How does a protein grip a surface where acids, bases and greasy side chains lie close together? Burying a charge costs water, so each needs a partner, while hydrocarbon needs a snug fit. Our target is a 3'-5' exonuclease from Yersinia, and our binder is a nanobody.

Target sequence: MNNLMIDIETLSQQQNAAIATIAAAFFDPTSGEVGAKFYARLDWEEDIKKGGHFSPNTIKWWLRQSSEARAEIVTDNNEHTCVALTDFYDFIIKHKPENFPLYVWAKSPSFDLAIIREAFVRYSISTAVVWKYWDERDVRTVEAIGKMLGILPRAKAKPTHHAMNDVHDQILAVSSVITRINSEFNLPPFGYEEETK

Starting nanobody: QVQLVESGGGLVQAGGSLRLSCAASGFTYGTSTMHWYRQAPGKEREWVAAIQLGSGRTHYADSVKGRFTISRDNAKNTVYLQMNSLKPEDTAVYYCNVREKDEDYETTFYWGQGTQVTVSS

Structure prediction before any mutation:
Amino acid sequence: MNNLMIDIETLSQQQNAAIATIAAAFFDPTSGEVGAKFYARLDWEEDIKKGGHFSPNTIKWWLRQSSEARAEIVTDNNEHTCVALTDFYDFIIKHKPENFPLYVWAKSPSFDLAIIREAFVRYSISTAVVWKYWDERDVRTVEAIGKMLGILPRAKAKPTHHAMNDVHDQILAVSSVITRINSEFNLPPFGYEEETK
Amino acid sequence: QVQLVESGGGLVQAGGSLRLSCAASGFTYGTSTMHWYRQAPGKEREWVAAIQLGSGRTHYADSVKGRFTISRDNAKNTVYLQMNSLKPEDTAVYYCNVREKDEDYETTFYWGQGTQVTVSS
């Protein structure tokens, strides 16, 4: 699998935001099959001390969320940010394809992926080896197309107060649109190119 | 059962050295991260260092970087904290900690009993 879905929760909307959680899963966008998964709750107090940003508006937003949503980010069940980011880097390197580009998906790359990139810089982790900026993919763009075409429902899945459910919902949305488009254009099945061998 | 036993604490003069040990058993070794924490009287518990047991990568709090070295002996399931150039502010009870995630990504924290380190002026 060469597609990775990422979702984060943060204490700010700025690119140097302190990160509260990282959820990720490898997937096949043509089938919706889910591969290797990663989840970490981060010690965002430590991250703030290291230069992560928090904002009053984001804090007020979290205070208005359910107790279950707040429990996802306010917990002693967390990991130090330097360790969690290194574990995440090692997870990507372990599972990324050797001979194919890694496509990295977020809702939106300008938020989730930019914040992760800044965090990797803050903790001296190189992102240049992991993925290229032109291999970034936007869930919001695919969702907009899917809603315009009547492929995607308007109702969202109810949050279970775990960022991995958001990852799964995003994978389902993306794969539903891609599968339907492939069907509408009568594209050949995956692996139909036997003559190339 | 996860079990963690710290040893190697004691009384030392400023500028001295100590080596702490954490003997560990009962957890999945290859994916775990071992941590050292410390707690001085009247203060909150403070993270000191970590080692990822699979990769061997190490991480340090800024207050100990360059003075402390975390290491592992996988054959003995033991993690070490070599503490050099000790200062009076390093006086604390030192705890080792491991975190184990279940299939739902819920983390259970396991703590040792702690070992006292006292650095005199």

Every structure and every effect on binding here comes from computation, not experiment. Numbering runs sequentially along each chain, not by an antibody scheme. Each round edits the incumbent, the best design so far. Edited residues are the binder's, and the residues they touch are the target's.

## Round 1

In CDR3, Lys101 hydrogen-bonds to the Tyr39 backbone, while Tyr105 lies against Tyr39 and Met164 and bonds through its backbone to Arg41. Would Lys101Arg/Tyr105Gly mature affinity?

Prediction: Yes, it does, and becomes the incumbent. Arg101 keeps the hydrogen bond, meets Phe38 and forms salt bridges with Glu79 and Asp87. Gly105 pairs backbones with Tyr39. Either edit could be responsible.

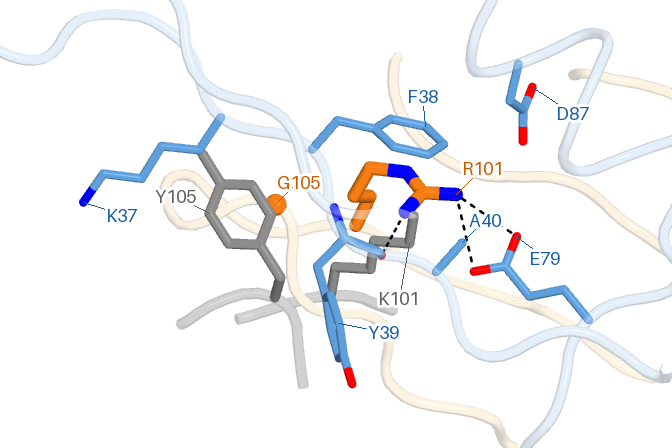
Lys101Arg/Tyr105Gly near target Tyr39, Glu79 and Asp87, with old side chains gray, new ones orange and target residues blue. Only one of the repeated predictions is pictured each time, with dashes for its possible hydrogen bonds; the text counts only contacts that most of the models share.

## Round 2

CDR3's Arg99 bridges to Glu79 and Asp87, and Phe109 covers Asn77, Asn78 and Glu79. Weaker or stronger with Arg99His/Phe109Tyr?

Prediction: Weaker. Tyr109 gains a hydrogen bond to the Asn77 backbone, but His99, shorter and mostly neutral, loses both salt bridges, the likelier cause.

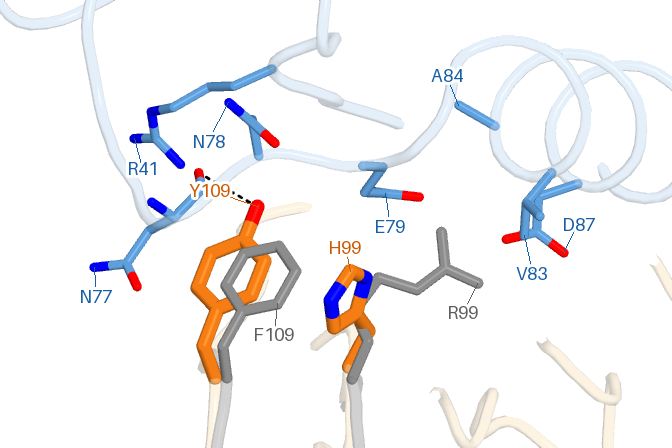
Arg99His/Phe109Tyr near target Asn77, Glu79 and Asp87.

## Round 3

Gln52 in CDR2 hydrogen-bonds to Asp87, and Glu103 in CDR3 grazes Lys37. Is Gln52Thr/Glu103Asp expected to enhance or reduce affinity?

Prediction: To reduce it sharply. Thr52 contacts Thr86 and bonds to Asp90 instead, while Asp103 stays peripheral. Glutamine's reach may matter, though neither edit is isolated.

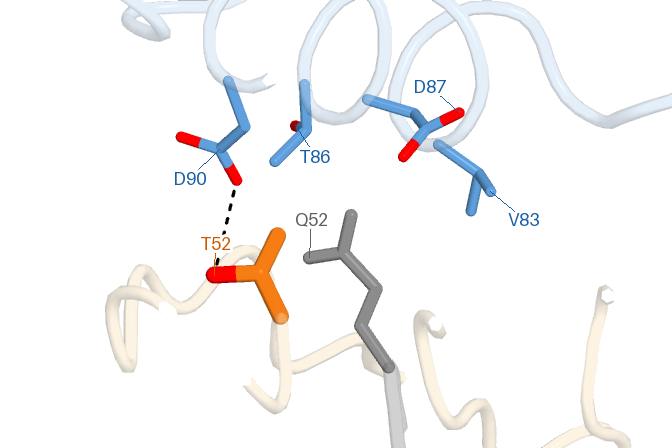
Gln52Thr near target Thr86, Asp87 and Asp90.

## Round 4

Arg101 engages Phe38, Tyr39, Glu79 and Asp87, and Phe109 still covers Asn77 through Glu79. How does Arg101Lys/Phe109Leu compare with the incumbent?

Prediction: It falls short. Lys101 keeps only the Tyr39 bond, Leu109 touches only Asn77, and binder Arg99 loses its Asp87 bridge. Contacts surrendered with little in return probably explain the drop.

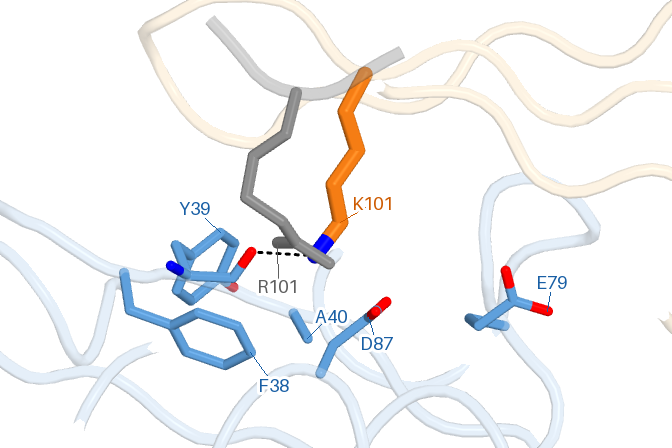
Arg101Lys near target Phe38, Tyr39, Glu79 and Asp87.

## Round 5

Take the same pair, Arg101 at Phe38, Tyr39 and the two acids, and Phe109 at Asn77 through Glu79. Would Arg101Ile/Phe109Gln mature affinity?

Prediction: Yes, and it takes over as incumbent. Ile101 rests against Phe38 and Asp87, while Gln109 only skims Glu79. The nanobody resettles, bringing its CDR1 Thr33 onto Thr86 and into hydrogen bonds with Asp90. This new seating may outweigh the lost salt bridges.

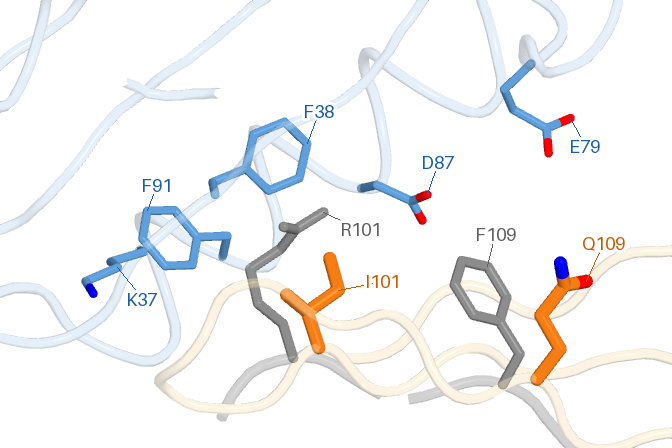
Arg101Ile/Phe109Gln near target Phe38, Glu79 and Asp87.

## Round 6

Ile101 now leans on Phe38 and Asp87. Weaker or stronger with its isomer, Ile101Leu?

Prediction: Weaker. Leu101 trades both partners for Phe91. The two side chains are similarly greasy, so branching and fit probably make the difference.

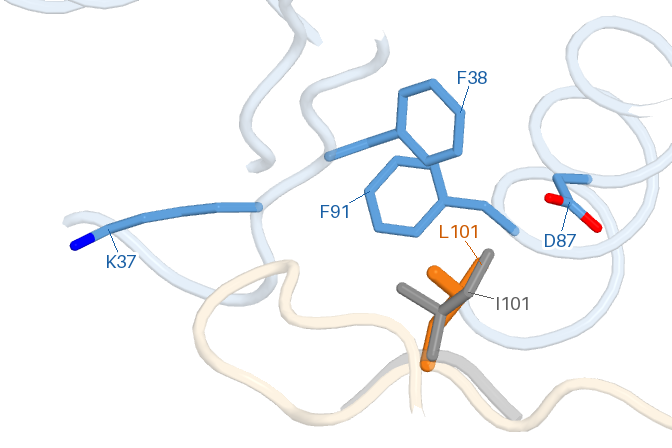
Ile101Leu near target Phe38, Asp87 and Phe91.

## Round 7

Asp102 and Asp104 in CDR3 only brush Lys37. Should we expect Asp102Tyr/Asp104Glu to enhance or reduce affinity?

Prediction: Neither, so the incumbent stays. Both replacements remain marginal, suggesting tolerant positions. A new salt bridge from binder Glu100 to target Lys94 brings no net gain.

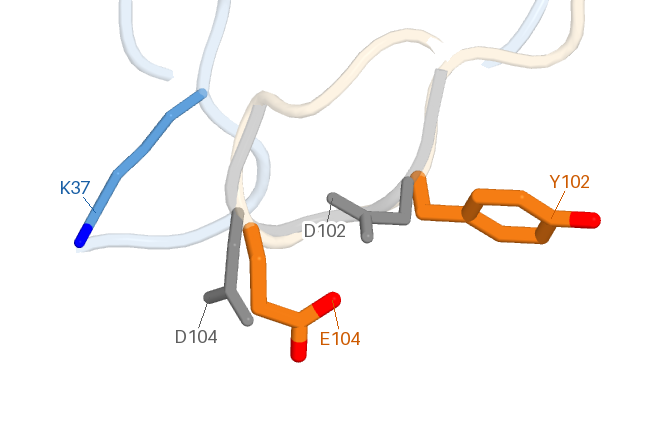
Asp102Tyr/Asp104Glu near target Lys37.

## Round 8

Gln52 currently rests on Thr86. How does Gln52Asn compare with the incumbent?

Prediction: It falls short. Asn52 hydrogen-bonds to Asp87, but the nanobody docks differently. As with threonine, a shorter side chain may be unable to support the same seating.

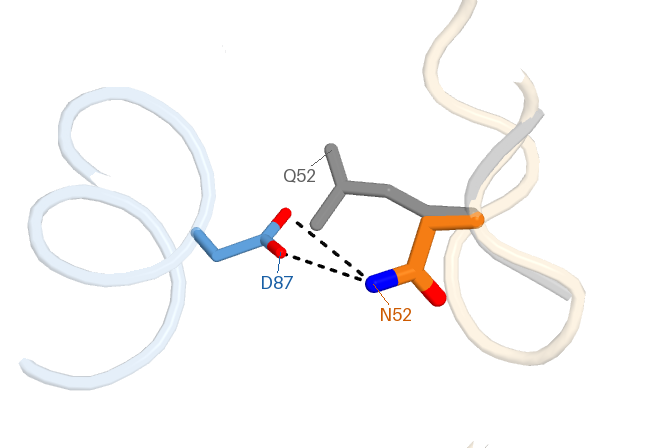
Gln52Asn near target Asp87.

## Round 9

Thr31 in CDR1 touches Ile93 and Lys94. His59 in CDR2 touches Cys82 and Ile125 and bonds to the Tyr123 backbone. Would Thr31His/His59Tyr mature affinity?

Prediction: No, it erodes affinity badly. His31 keeps both neighbors. Tyr59 loses the hydrogen bond and spreads onto Thr86, which binder Thr33 and Gln52 vacate. The larger ring may crowd them out.

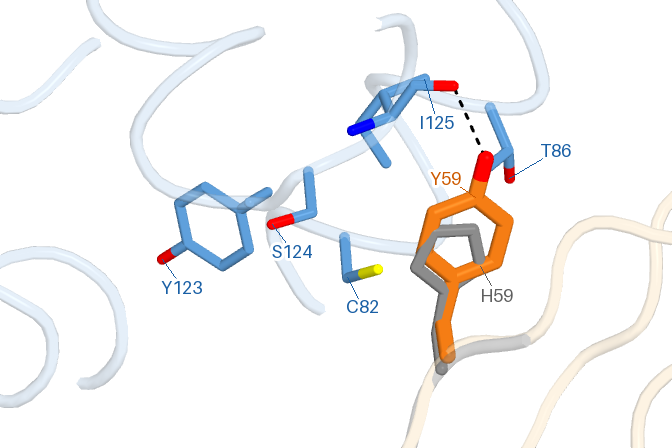
His59Tyr near target Cys82, Thr86, Tyr123 and Ile125.

## Round 10

In CDR1, Thr33 holds Thr86 and Asp90, and His35 touches Val83. Weaker or stronger with Thr33Asp/His35Glu?

Prediction: Much weaker. The binder moves, leaving Asp33 near Glu79 and Asp87 and Glu35 hardly reaching Val83. Repulsion from this acidic patch is the likely reason.

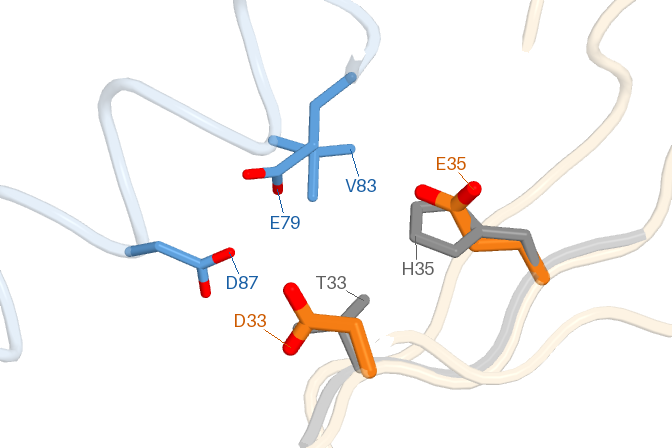
Thr33Asp/His35Glu near target Glu79, Val83 and Asp87.

## Round 11

Thr31 sits against Ile93 and Lys94, and Gly105 now pairs backbones with Lys37. Is Thr31Arg/Gly105Leu expected to be enhancing or reducing?

Prediction: Reducing. In an altered binding arrangement, Arg31 finds no lasting partner, and Leu105 covers Lys37, Phe38 and Tyr39 without the backbone bond. Bulk may obstruct close approach to this strand, though Arg31 could share the blame.

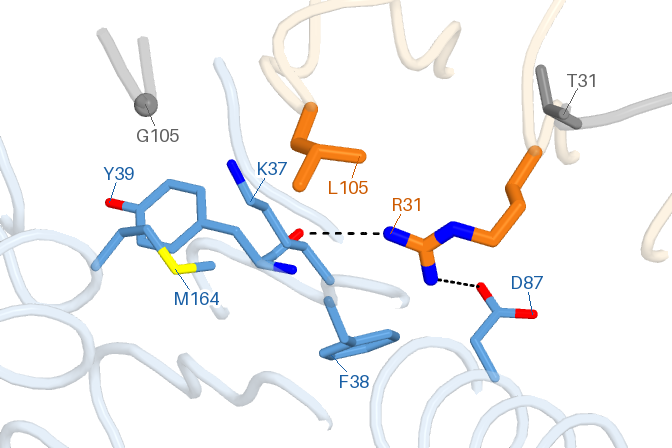
Thr31Arg/Gly105Leu near target Lys37, Phe38 and Tyr39.

## Round 12

Arg99 lies over Val83 and bridges Glu79 and Asp87, while Ile101 meets Phe38 and Asp87. How does Arg99Glu/Ile101Met compare with the incumbent?

Prediction: It falls far short. The complex cannot be placed reliably, so its contacts are unknown. Putting a negative charge beside two acids is the natural suspect.

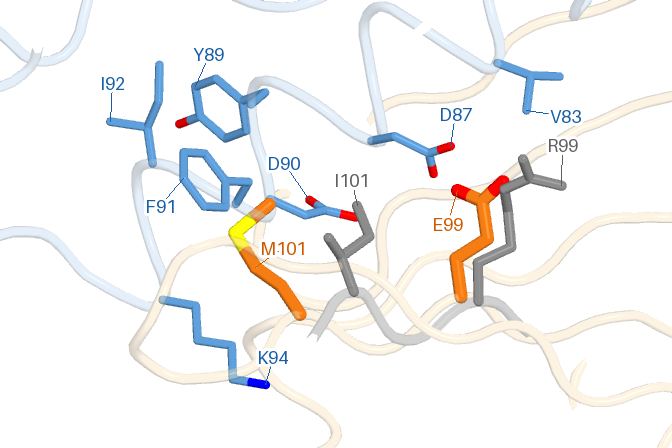
Arg99Glu/Ile101Met laid onto the incumbent's pose, near target Val83, Asp87 and Phe91.

## Round 13

Ser32 in CDR1 makes only glancing contact with Asp90. Would Ser32Thr mature affinity?

Prediction: No, affinity stays flat, and the edit is dropped. Thr32 is just as peripheral, so its methyl seems to add little, although binder Gln52 gains a bond to the target's Ile125 backbone.

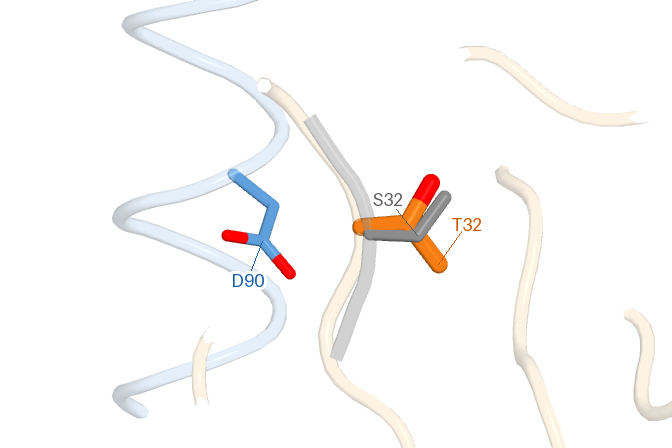
Ser32Thr near target Asp90.

## Round 14

His59 nestles against Cys82 and Ile125, bonding to the Tyr123 backbone. Weaker or stronger with His59Leu?

Prediction: Much weaker. Leu59 touches Cys82, Ser124 and Ile125, but its side chain cannot hydrogen-bond, and binder Gln52 again leaves Thr86. Histidine's compact, polar ring seems to fit where leucine and tyrosine disturb their neighbors.

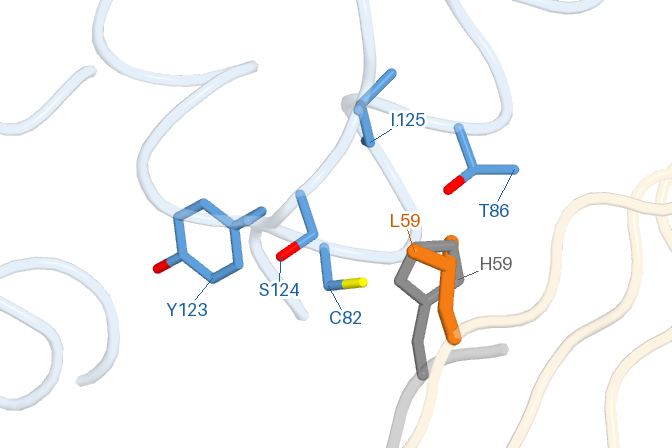
His59Leu near target Cys82, Tyr123, Ser124 and Ile125.

## Round 15

Arg57 in CDR2 bonds to the Ser124 backbone and touches Ser126, while Ile101 contacts Phe38 and Asp87. Is Arg57Leu/Ile101Arg expected to enhance or reduce affinity?

Prediction: To reduce it greatly. Leu57 abandons that loop for Thr86. Arg101 reaches Phe38 and the Tyr39 backbone without recovering its earlier salt bridges. Both losses may contribute.

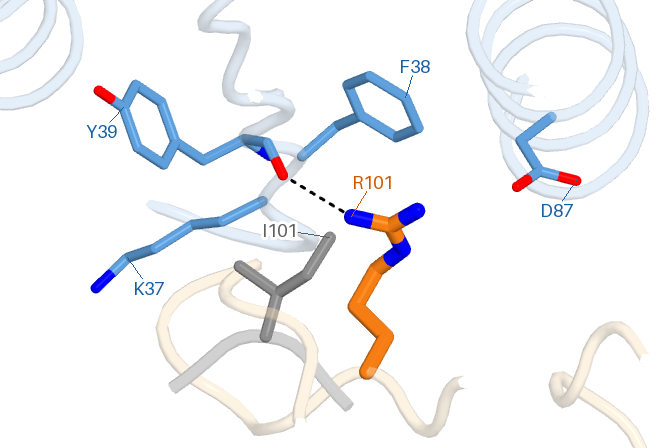
Ile101Arg near target Phe38, Tyr39 and Asp87.

## Round 16

Ser32 skirts Asp90, and Ile101 still leans on Phe38 and Asp87. How does Ser32Glu/Ile101Val compare with the incumbent?

Prediction: It falls far short. The binder slips, Glu32 has no stable partner, and Val101 merely grazes Tyr39. Valine may be too small, and Asp90 may repel glutamate.

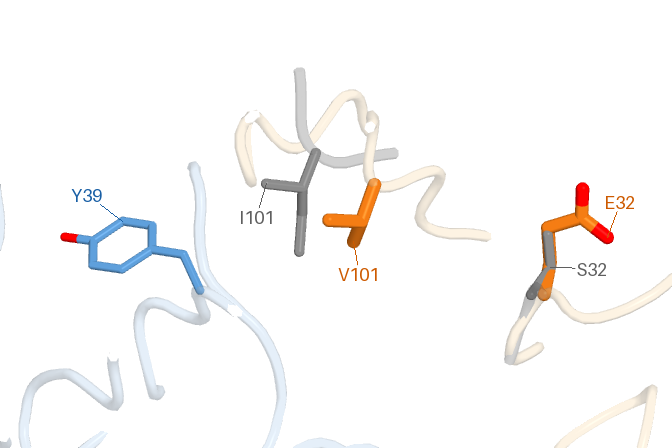
Ser32Glu/Ile101Val near target Tyr39.

## Round 17

Arg99 spans Glu79, Val83 and Asp87, pairing with both acids. Would Arg99Thr mature affinity?

Prediction: No, it erodes affinity severely. Thr99 scarcely reaches Glu79, and the nanobody binds in another orientation. This lone edit suggests that length and positive charge matter here, consistent with the histidine and glutamate variants.

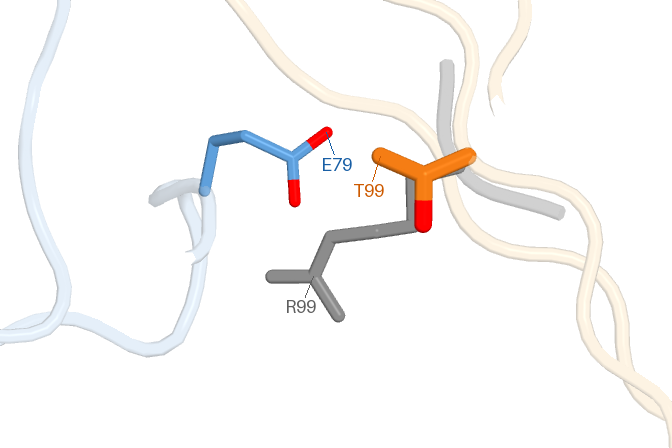
Arg99Thr near target Glu79.

## Round 18

Thr107 in CDR3 has no persistent contact with the target. Weaker or stronger with Thr107Ser?

Prediction: Stronger, and it becomes the incumbent. Ser107 touches Phe38 and bonds to the Lys37 backbone through both its backbone and its hydroxyl. Binder Ser32 and His35 gain bonds to target Lys94 and Asp87, while binder His59 loses its Tyr123 bond and Ile101 leaves Phe38. Removing a methyl probably lets the loop settle closer to the strand.

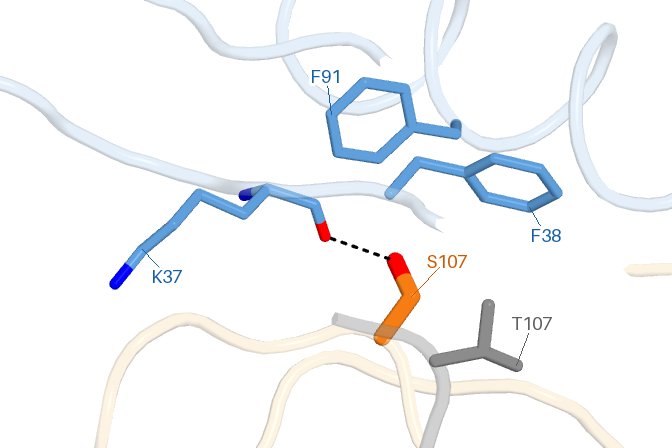
Thr107Ser near target Lys37, Phe38 and Phe91.

## What does this target want?

The best design carries Lys101Ile/Tyr105Gly/Thr107Ser/Phe109Gln. It is predicted to bind far better than the start, with a confidently modelled interface.

Final nanobody: QVQLVESGGGLVQAGGSLRLSCAASGFTYGTSTMHWYRQAPGKEREWVAAIQLGSGRTHYADSVKGRFTISRDNAKNTVYLQMNSLKPEDTAVYYCNVREIDEDGESTQYWGQGTQVTVSS

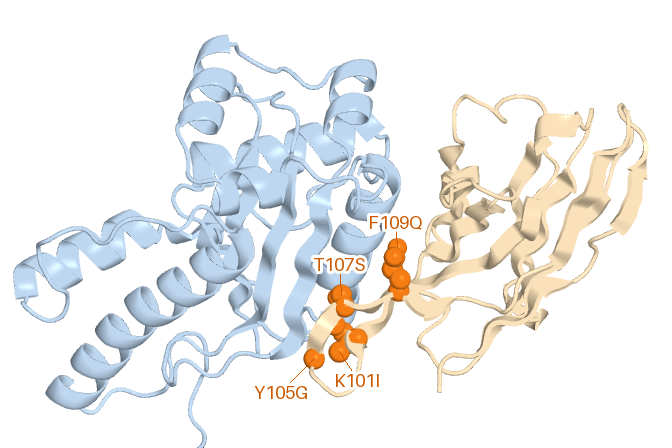
The final complex, target pale blue and binder pale orange, with side chains that differ from the start as orange spheres.

The predictions favor a long, positive side chain at binder position 99, arginine, facing target Glu79 and Asp87. Along the same helix, binder Thr33 and His35 supply neutral hydrogen bonds to Asp90 and Asp87. Binder position 101 favors isoleucine, which ends up against target Ala36, Phe91 and His95. Small residues at binder positions 105 and 107 appear to allow backbone pairing with target Lys37.

In CDR2, the predictions favor keeping Gln52 at target Thr86 and Ile125, His59 at Cys82 and, less certainly, Arg57 at Thr127. The binder's framework Trp47 covers target His80, Cys82 and Val83, but its importance is untested.

They argue against acids facing the acidic helix, shortening binder residues 52 or 99, and treating hydrophobic side chains as interchangeable at 101. Bulk at 105 also looks unfavorable, though it was never tested alone.